# Fitting a nanobody to an acidic loop and helix

The site on this helix-turn-helix domain protein from Planctomycetia posed a mixed chemical problem. A binder had to cover an aspartate-rich loop and a helix bearing acidic, polar and hydrophobic side chains, while compensating for the water it displaced from them.

Target sequence: MFEKHGFGGQLRKARLNQGYSLRTFAKMIDVSSTYLSQVEQQKFPPVTASRAARIAEILGDDPDFWIGLADRIPEDLEPIIRRHPTTMPALIRVAGQLSDDELVDAISDVQARCNGSHALVGGEPK

Starting nanobody (VHH): DVQLVESGGGLVQPGGSLRLSCAASESFYLRGLTAWYRQGPGEQRELVAVIFPDGRTSYADSVKGRFTISRDNAKNMVYLLMSNLRPEDTAVYYCNRIAGSPWGQGTQVTVSS

Predicted complex (target, then binder):
């Protein structure tokens, strides 16, 4: 039994749950119906990060969830890393050793530092 | 940008309970990473509780065992159930997608005898 919950399977389920036909949904994300069908059947790899974000927008869902499910990195992270080209990669490597619970605690600590240095830095989306 | 709206705050005695609600202002499905924060008088905003896309939860040490974050997908709501409230829980409470949404107005919780 192969996994049923990969990108394509979850996309098909979410699309059908919201009542979108294959043709209509494909047009909304600017791909052919044939391409979308192949992605949903997991015969093609998951879409790009930008398309995954668009899919999330149409579904009214979290873009980070769909981008992560597509095995991509959110596009807004690259300029953040480029602004801090040595320290940000080092931070990510260190933090990557933490569990999700430990990461939540680390987020709290970082946010406290941001409020001490900058007002509302953590609250502004790009 | 999706705006989140907090509600359910109020004045309550120590040991009391409140349930806060978090809703999106538009048709945005709150099933991603969602968190409650609070900001007390003269204090910095602090993370209180997190709910993950898979339903796992995490809490600040100061509220573990007293607060419960939950999600109701049918109603598209995230809640914070606060029990055994203490005066130090007095704060404006905010929900946020952890740098994924603007800060709302928050909802005031005041714990006083």
């Amino acid at each position: 039994m192969f996994e049923k919950h990969g990108f394509g399977g979850q996309l098909r389920k979410a699309r059908l749950n919201q009542g979108y036909s294959l043709r209509t949904f494909a047009k909304m994300i600017d791909v052919s119906s044939t391409y979308l069908s192949q992605v949903e059947q997991q015969k093609f790899p998951p879409v790009t990060a930008s398309r995954a974000a668009r899919i999330a927008e149409i579904l009214g869902d979290d873009p980070d969830f769909w981008i992560g499910l597509a095995d991509r990195i959110p596009e807004d992270l690259e300029p953040i890393i480029r602004r801090h080209p040595t320290t940000m990669p080092a931070l990510i490597r260190v933090a990557g050793q933490l569990s999700d619970d430990e990461l939540v605690d680390a987020i709290s600590d970082v946010q406290a530092r941001c409020n001490g240095s900058h007002a509302l830095v953590g609250g502004e989306p790009k | 940008d999706v705006q989140l709206v907090e509600s359910g705050g109020g004045l309550v005695q120590p040991g009391g309970s409140l349930r806060l609600s978090c809703a999106a202002s538009e048709s945005f499905y709150l099933r991603g990473l969602t968190a409650w924060y609070r900001q007390g008088p003269g204090e910095q905003r602090e993370l209180v509780a997190v709910i993950f896309p898979d339903g796992r939860t995490s809490y600040a040490d100061s509220v573990k065992g007293r607060f419960t974050i939950s999600r109701d997908n049918a109603k598209n709501m995230v809640y914070l159930l606060m029990s055994n409230l203490r005066p130090e829980d007095t704060a404006v409470y905010y929900c946020n997608r952890i740098a994924g949404s603007p800060w709302g107005q928050g909802t005031q919780v005041t714990v006083s005898s």

All structures and binding changes described here were predicted by computation, and none was observed experimentally. Residues are numbered sequentially along each chain, not by an antibody scheme.

At the start, the binder's CDR1 met target loop residues G60 and D61, while CDR2 and the framework followed the target helix from D100 to Q111. Each mutant was made from the running best and compared with it.

## Y29→M/R56→P

The Y29→M/R56→P mutant was predicted to bind worse. Binder Y29 had made a backbone hydrogen bond with target G60, and R56 in CDR2 a salt bridge with target D100. Proline cannot form that bridge, but no reliable pose emerged to show which mutation mattered.

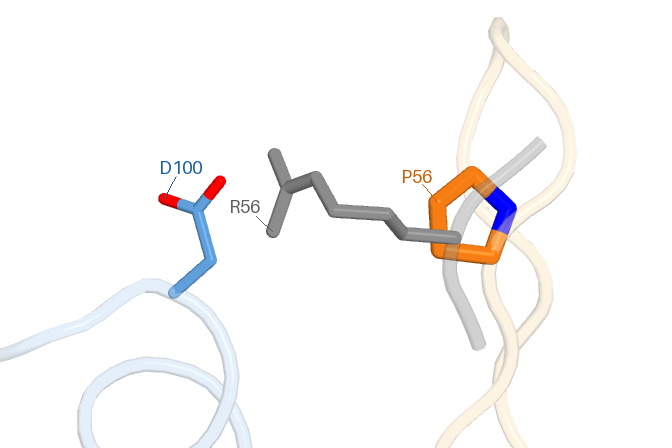
R56→P is shown near target D100, with the old side chain gray, the new one orange and the target's residues blue. Each close-up shows one of several predicted models, with close polar atoms joined by dashes; a bond that most other predictions lack is treated as absent in the text.

## R31→M/I98→S

R31→M/I98→S gave a far poorer predicted binder. In CDR1, R31 had formed a salt bridge with target D61, while I98 in CDR3 had only grazed target I107 and Q111. Losing the charge is a plausible cause, although the mutant could not be placed with confidence.

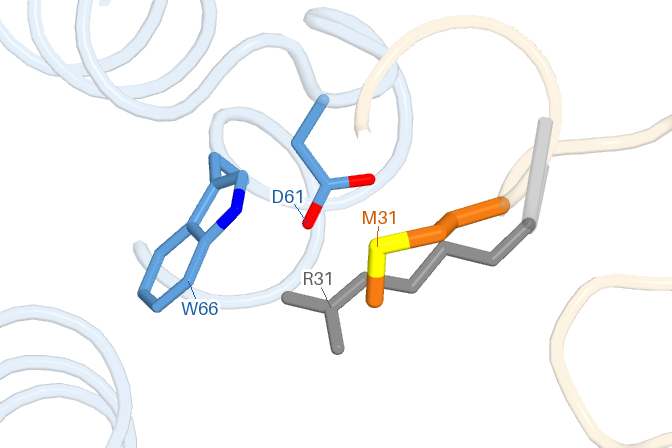
R31→M is shown near target D61 and W66, with the mutant laid onto the earlier pose.

## V50→I/F52→R

With V50→I/F52→R, the nanobody was predicted to bind worse. Both original CDR2 residues had rested against target V104, and F52 also against target D100. The new pose was uncertain, and neither mutation could be blamed individually.

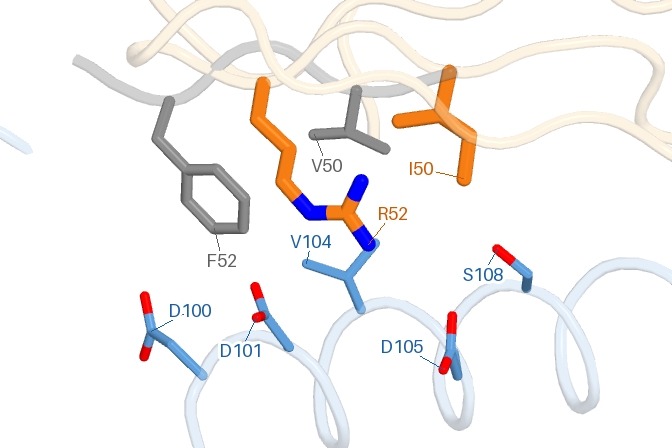
V50→I/F52→R is shown with target D100, D101, V104, D105 and S108.

## S27→I

S27→I made a poorer predicted binder. The CDR1 serine had brushed target G60, whereas isoleucine found no stable partner. The pose shifted and binder F28 gained contact with target P63, so the contacts did not clearly explain the loss.

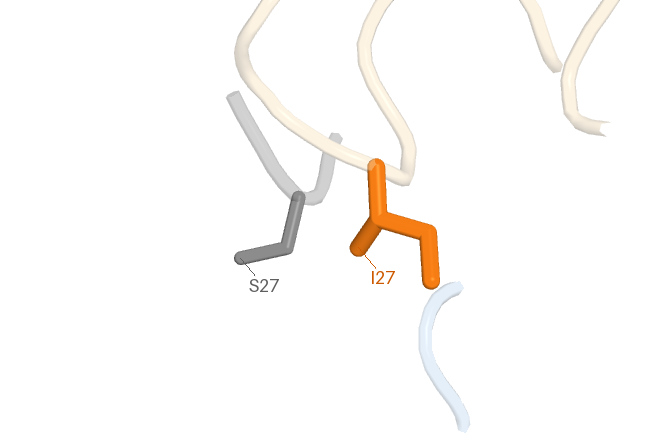
S27→I is shown with the old binder laid onto the new pose.

## Y29→R/F52→Y

Y29→R/F52→Y was predicted to bind better and replaced the starting design as the running best. Binder R29 kept the backbone bond to target G60 and added packing against D61. Binder Y52 retained its predecessor's packing and hydrogen-bonded to target D101 and the backbone of D100 and D101.

As the pose shifted, binder I98 reached target V104, while R31 lost its packing on target D61 and framework Y37 its hydrogen bond to target Q111. A positive charge and a hydroxyl both plausibly suited these acidic patches, but their contributions were not separated.

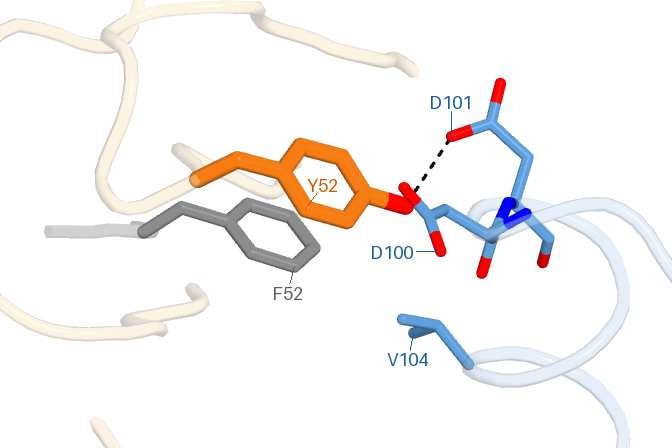
F52→Y is shown beside target D100, D101 and V104.

## F28→G

The F28→G mutant was a poorer predicted binder. The CDR1 ring had lain against target D61 and D62, whereas glycine only skimmed G60. Binder R97 also lost its salt bridge with target D62, suggesting that the ring helped organize nearby contacts.

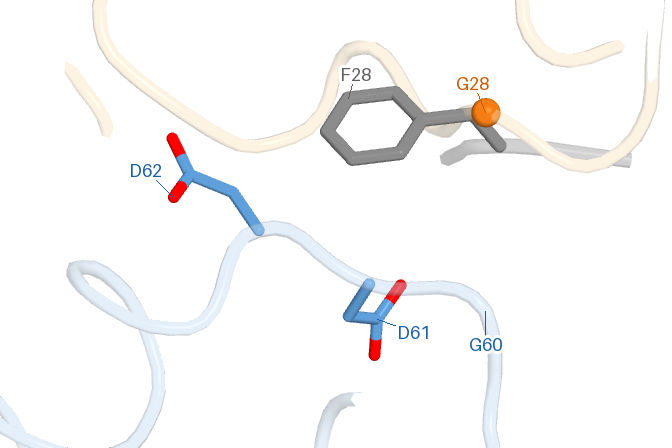
F28→G is shown with target G60, D61 and D62.

## F28→W/P102→R

F28→W/P102→R left predicted binding about the same and was not kept. Tryptophan contacted target D62 but no longer D61, and CDR3 position 102 had no steady partner before or after. A new hydrogen bond from the backbone of binder G100 to target Q111 may have offset the loss of binder R97's bridge to target D62.

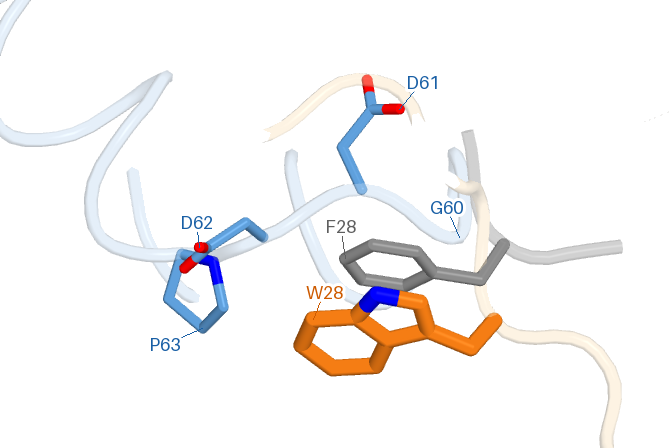
F28→W is shown beside target G60, D61, D62 and P63.

## S58→T/R97→D

The nanobody carrying S58→T/R97→D was predicted to bind far worse. S58 in CDR2 had hydrogen-bonded to target D101, and R97 in CDR3 had paired with target D62. Charge reversal probably turned attraction into repulsion, but there was no dependable pose, and threonine may have contributed.

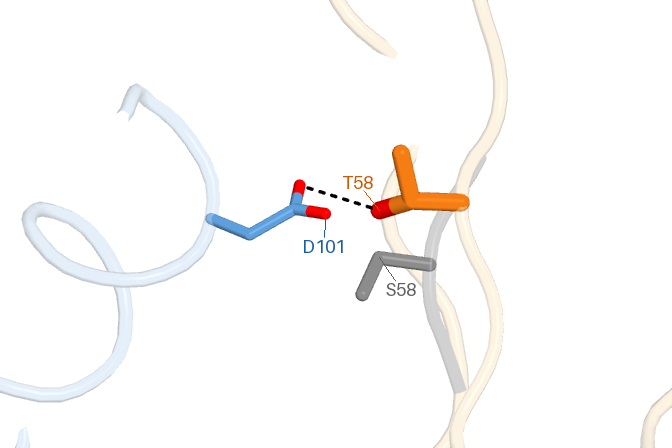
S58→T is shown near target D101.

## S27→G/F28→M

S27→G/F28→M yielded a poorer predicted binder. Binder position 27 still only grazed target G60, while M28 kept contact with target D61 but lost D62. A flexible chain may have covered this loop less well than a flat ring, though glycine could also have loosened CDR1.

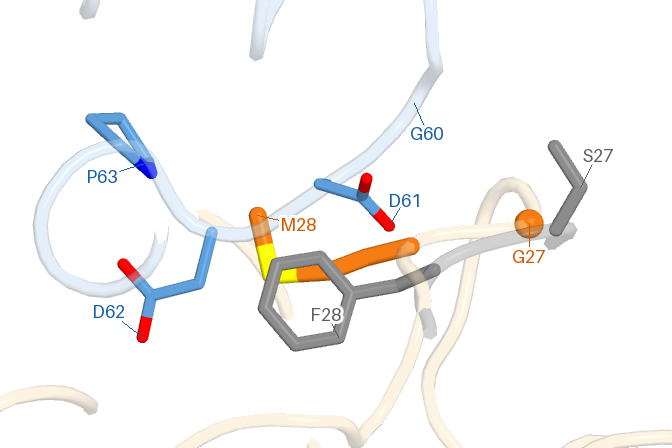
S27→G/F28→M is shown with target G60, D61, D62 and P63.

## S27→R/I98→M

S27→R/I98→M was a better predicted binder and became the running best. Where serine had hardly touched the target, R27 lay against G60 and hydrogen-bonded to target Q18 and the backbone of I58 and L59. Arginine's long side chain is well suited to reaching carbonyls at a helix end. Binder M98 contacted target V104 and I107, as isoleucine had.

In the shifted pose, binder F28 met target P63, R29 formed a salt bridge with target D61, and Y37 regained its bond to target Q111. The contacts pointed toward R27, but this pair did not isolate it.

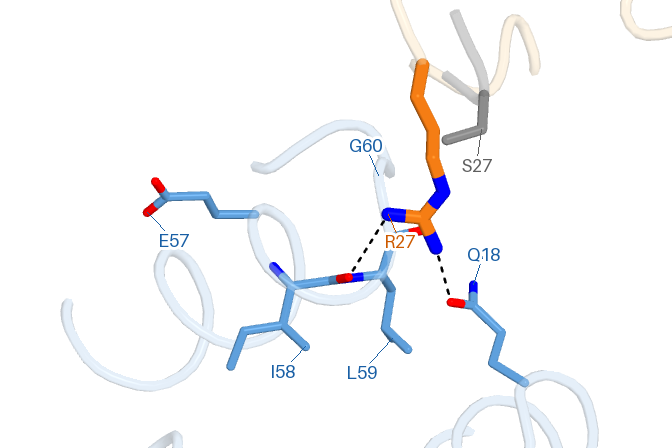
S27→R is shown among target Q18, E57, I58, L59 and G60.

## Y52→R

Y52→R was predicted to bind better and was carried forward. The binder exchanged tyrosine's hydrogen bonds and packing for a salt bridge with target D101. The pose moved, and framework Y37 settled against target S108 and A112, bonding to the S108 backbone.

These gains apparently outweighed losing binder R29's salt bridge, Y37's bond to target Q111 and L47's contact with target V104. Arginine here had fared worse alongside V50→I, so either that partner or the earlier background probably made the difference.

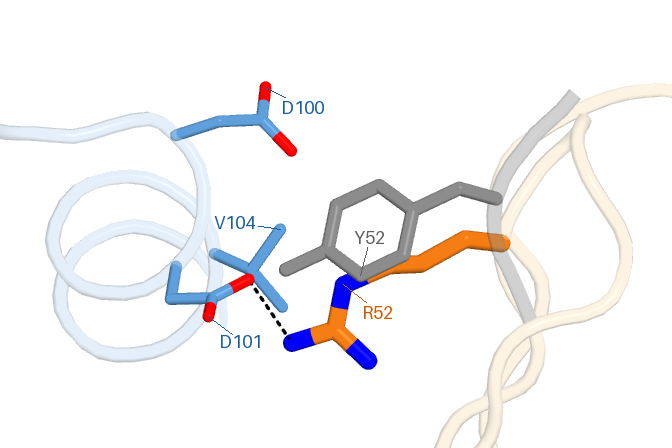
Y52→R is shown beside target D100, D101 and V104.

## R27→T/R29→N

R27→T/R29→N produced a far poorer predicted binder. Threonine lost R27's hydrogen bonds and merely brushed target L59 and G60, and the shifted pose took binder F28 off target P63. Binder N29 preserved its predecessor's contacts and added a hydrogen bond to target D61, making position 27 the likelier cause.

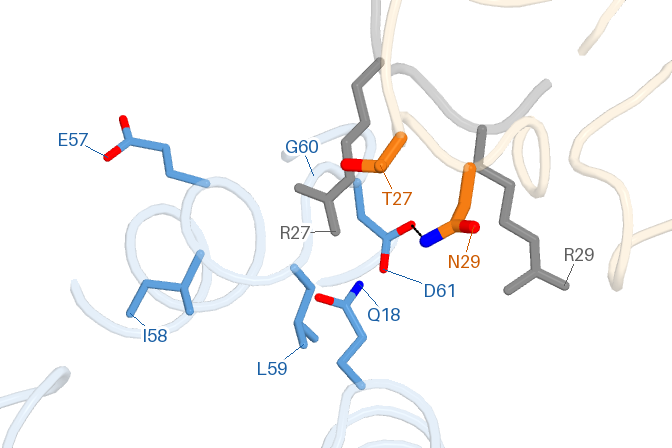
R27→T/R29→N is shown with target Q18 and E57 through D61.

## N96→R

The N96→R mutant was predicted to bind worse. The CDR3 asparagine had packed against target Q111, which arginine scarcely touched. The pose changed, and binder Y37 traded its contacts with target S108 and A112 for a hydrogen bond to Q111. A larger, charged residue may have fitted this neutral stretch poorly.

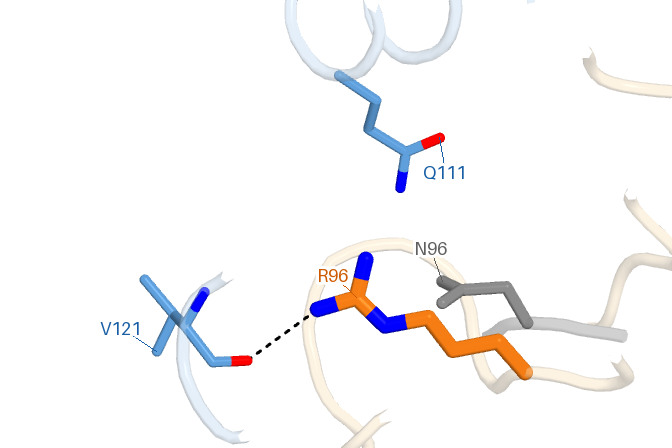
N96→R is shown near target Q111 and V121.

## F28→W/R29→N

With F28→W/R29→N, the design was a much poorer predicted binder. Binder F28 had covered target D61, D62 and P63, but tryptophan held no steady contact, and N29 packed against target G60 instead of D61. Binder R27 lost its bond to target L59, and R31 its contact with target F65. Tryptophan had been tolerated earlier, so the newer pose or the accompanying asparagine may have mattered.

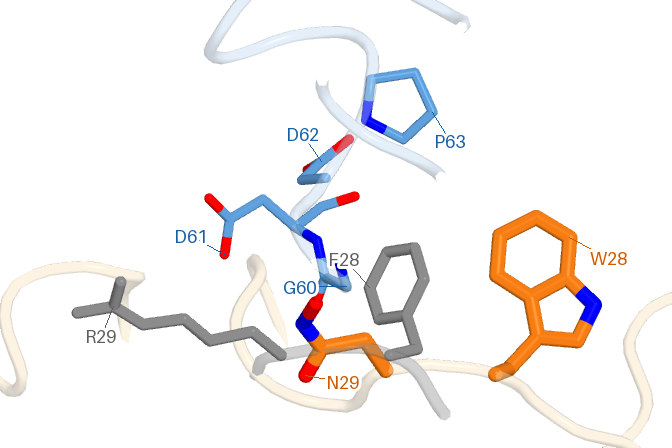
F28→W/R29→N is shown with target G60, D61, D62 and P63.

## F28→L

F28→L was predicted to bind far worse. Leucine kept none of the ring's packing on target D61, D62 and P63. Although binder R29 gained packing against target G60, R27 lost its hydrogen bonds to target Q18, I58 and L59, suggesting that phenylalanine also held its neighbor in place.

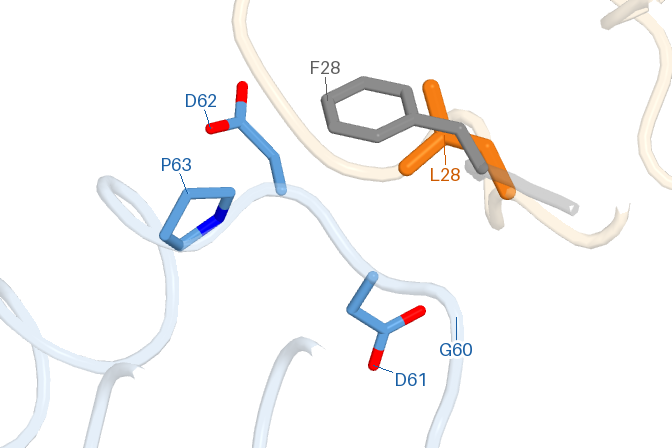
F28→L is shown beside target G60, D61, D62 and P63.

## R52→N

R52→N gave a far poorer predicted binder. The salt bridge with target D101 disappeared, and the short, neutral asparagine found no lasting replacement. The pose shifted, separating binder F28 from target P63 and Y37 from target S108, so the bridge probably helped orient the whole nanobody.

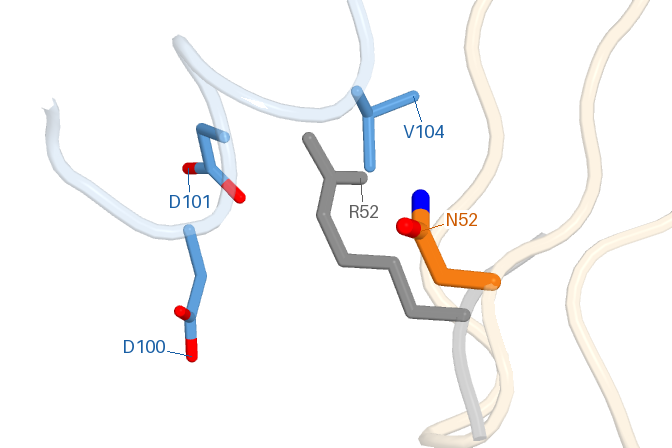
R52→N is shown with target D100, D101 and V104.

## R27→S

The reversion R27→S was predicted to bind far worse. The hydrogen bonds to target Q18, I58 and L59 gave way to a glancing contact with G60. In the altered pose, binder F28 left target P63 and framework W103 lost its bond to the backbone of target C114. Because binder M98 remained, this mutant isolated the value of R27.

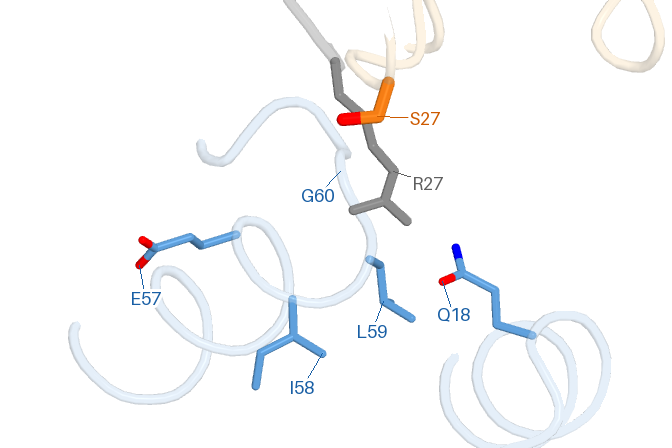
R27→S is shown among target Q18, E57, I58, L59 and G60.

## S27→R/Y29→R/F52→R/I98→M

The best design overall carried S27→R/Y29→R/F52→R/I98→M and was predicted to bind far better than the start, with a confidently modelled interface.

Its sequence: DVQLVESGGGLVQPGGSLRLSCAASERFRLRGLTAWYRQGPGEQRELVAVIRPDGRTSYADSVKGRFTISRDNAKNMVYLLMSNLRPEDTAVYYCNRMAGSPWGQGTQVTVSS

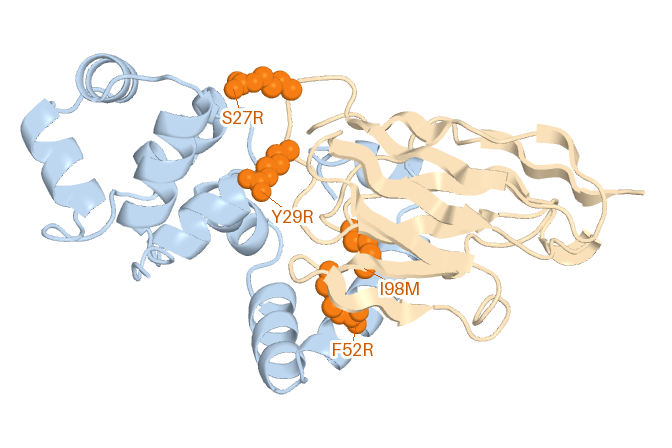
The whole complex is shown with the target pale blue, the binder pale orange and the side chains that differ from the start as orange spheres.

## What this target wants from a binder

The predictions favored arginine at binder position 27 to reach target Q18 and the I58 and L59 backbone, phenylalanine at 28 to cover target D61 through P63, and arginine at 52 to pair with target D101. Single mutations supported each choice.

Less directly, they favored positive residues around the target's aspartates: binder R29 and R31 at D61, R97 at D62, and R56 at D101. Along the target helix, hydrophobic binder residues L33, V50 and M98 covered V104 and I107, while Y37, N96 and W103 gathered around target Q111. The separate benefits of R29 and M98 remained unresolved.

The predictions argued against shorter side chains at 27, nonaromatic residues at 28, asparagine at 52 and, less certainly, an acid at 97. Arginine was favored where it reached a carboxylate or backbone carbonyls, but not at 96, beside the target's neutral Q111.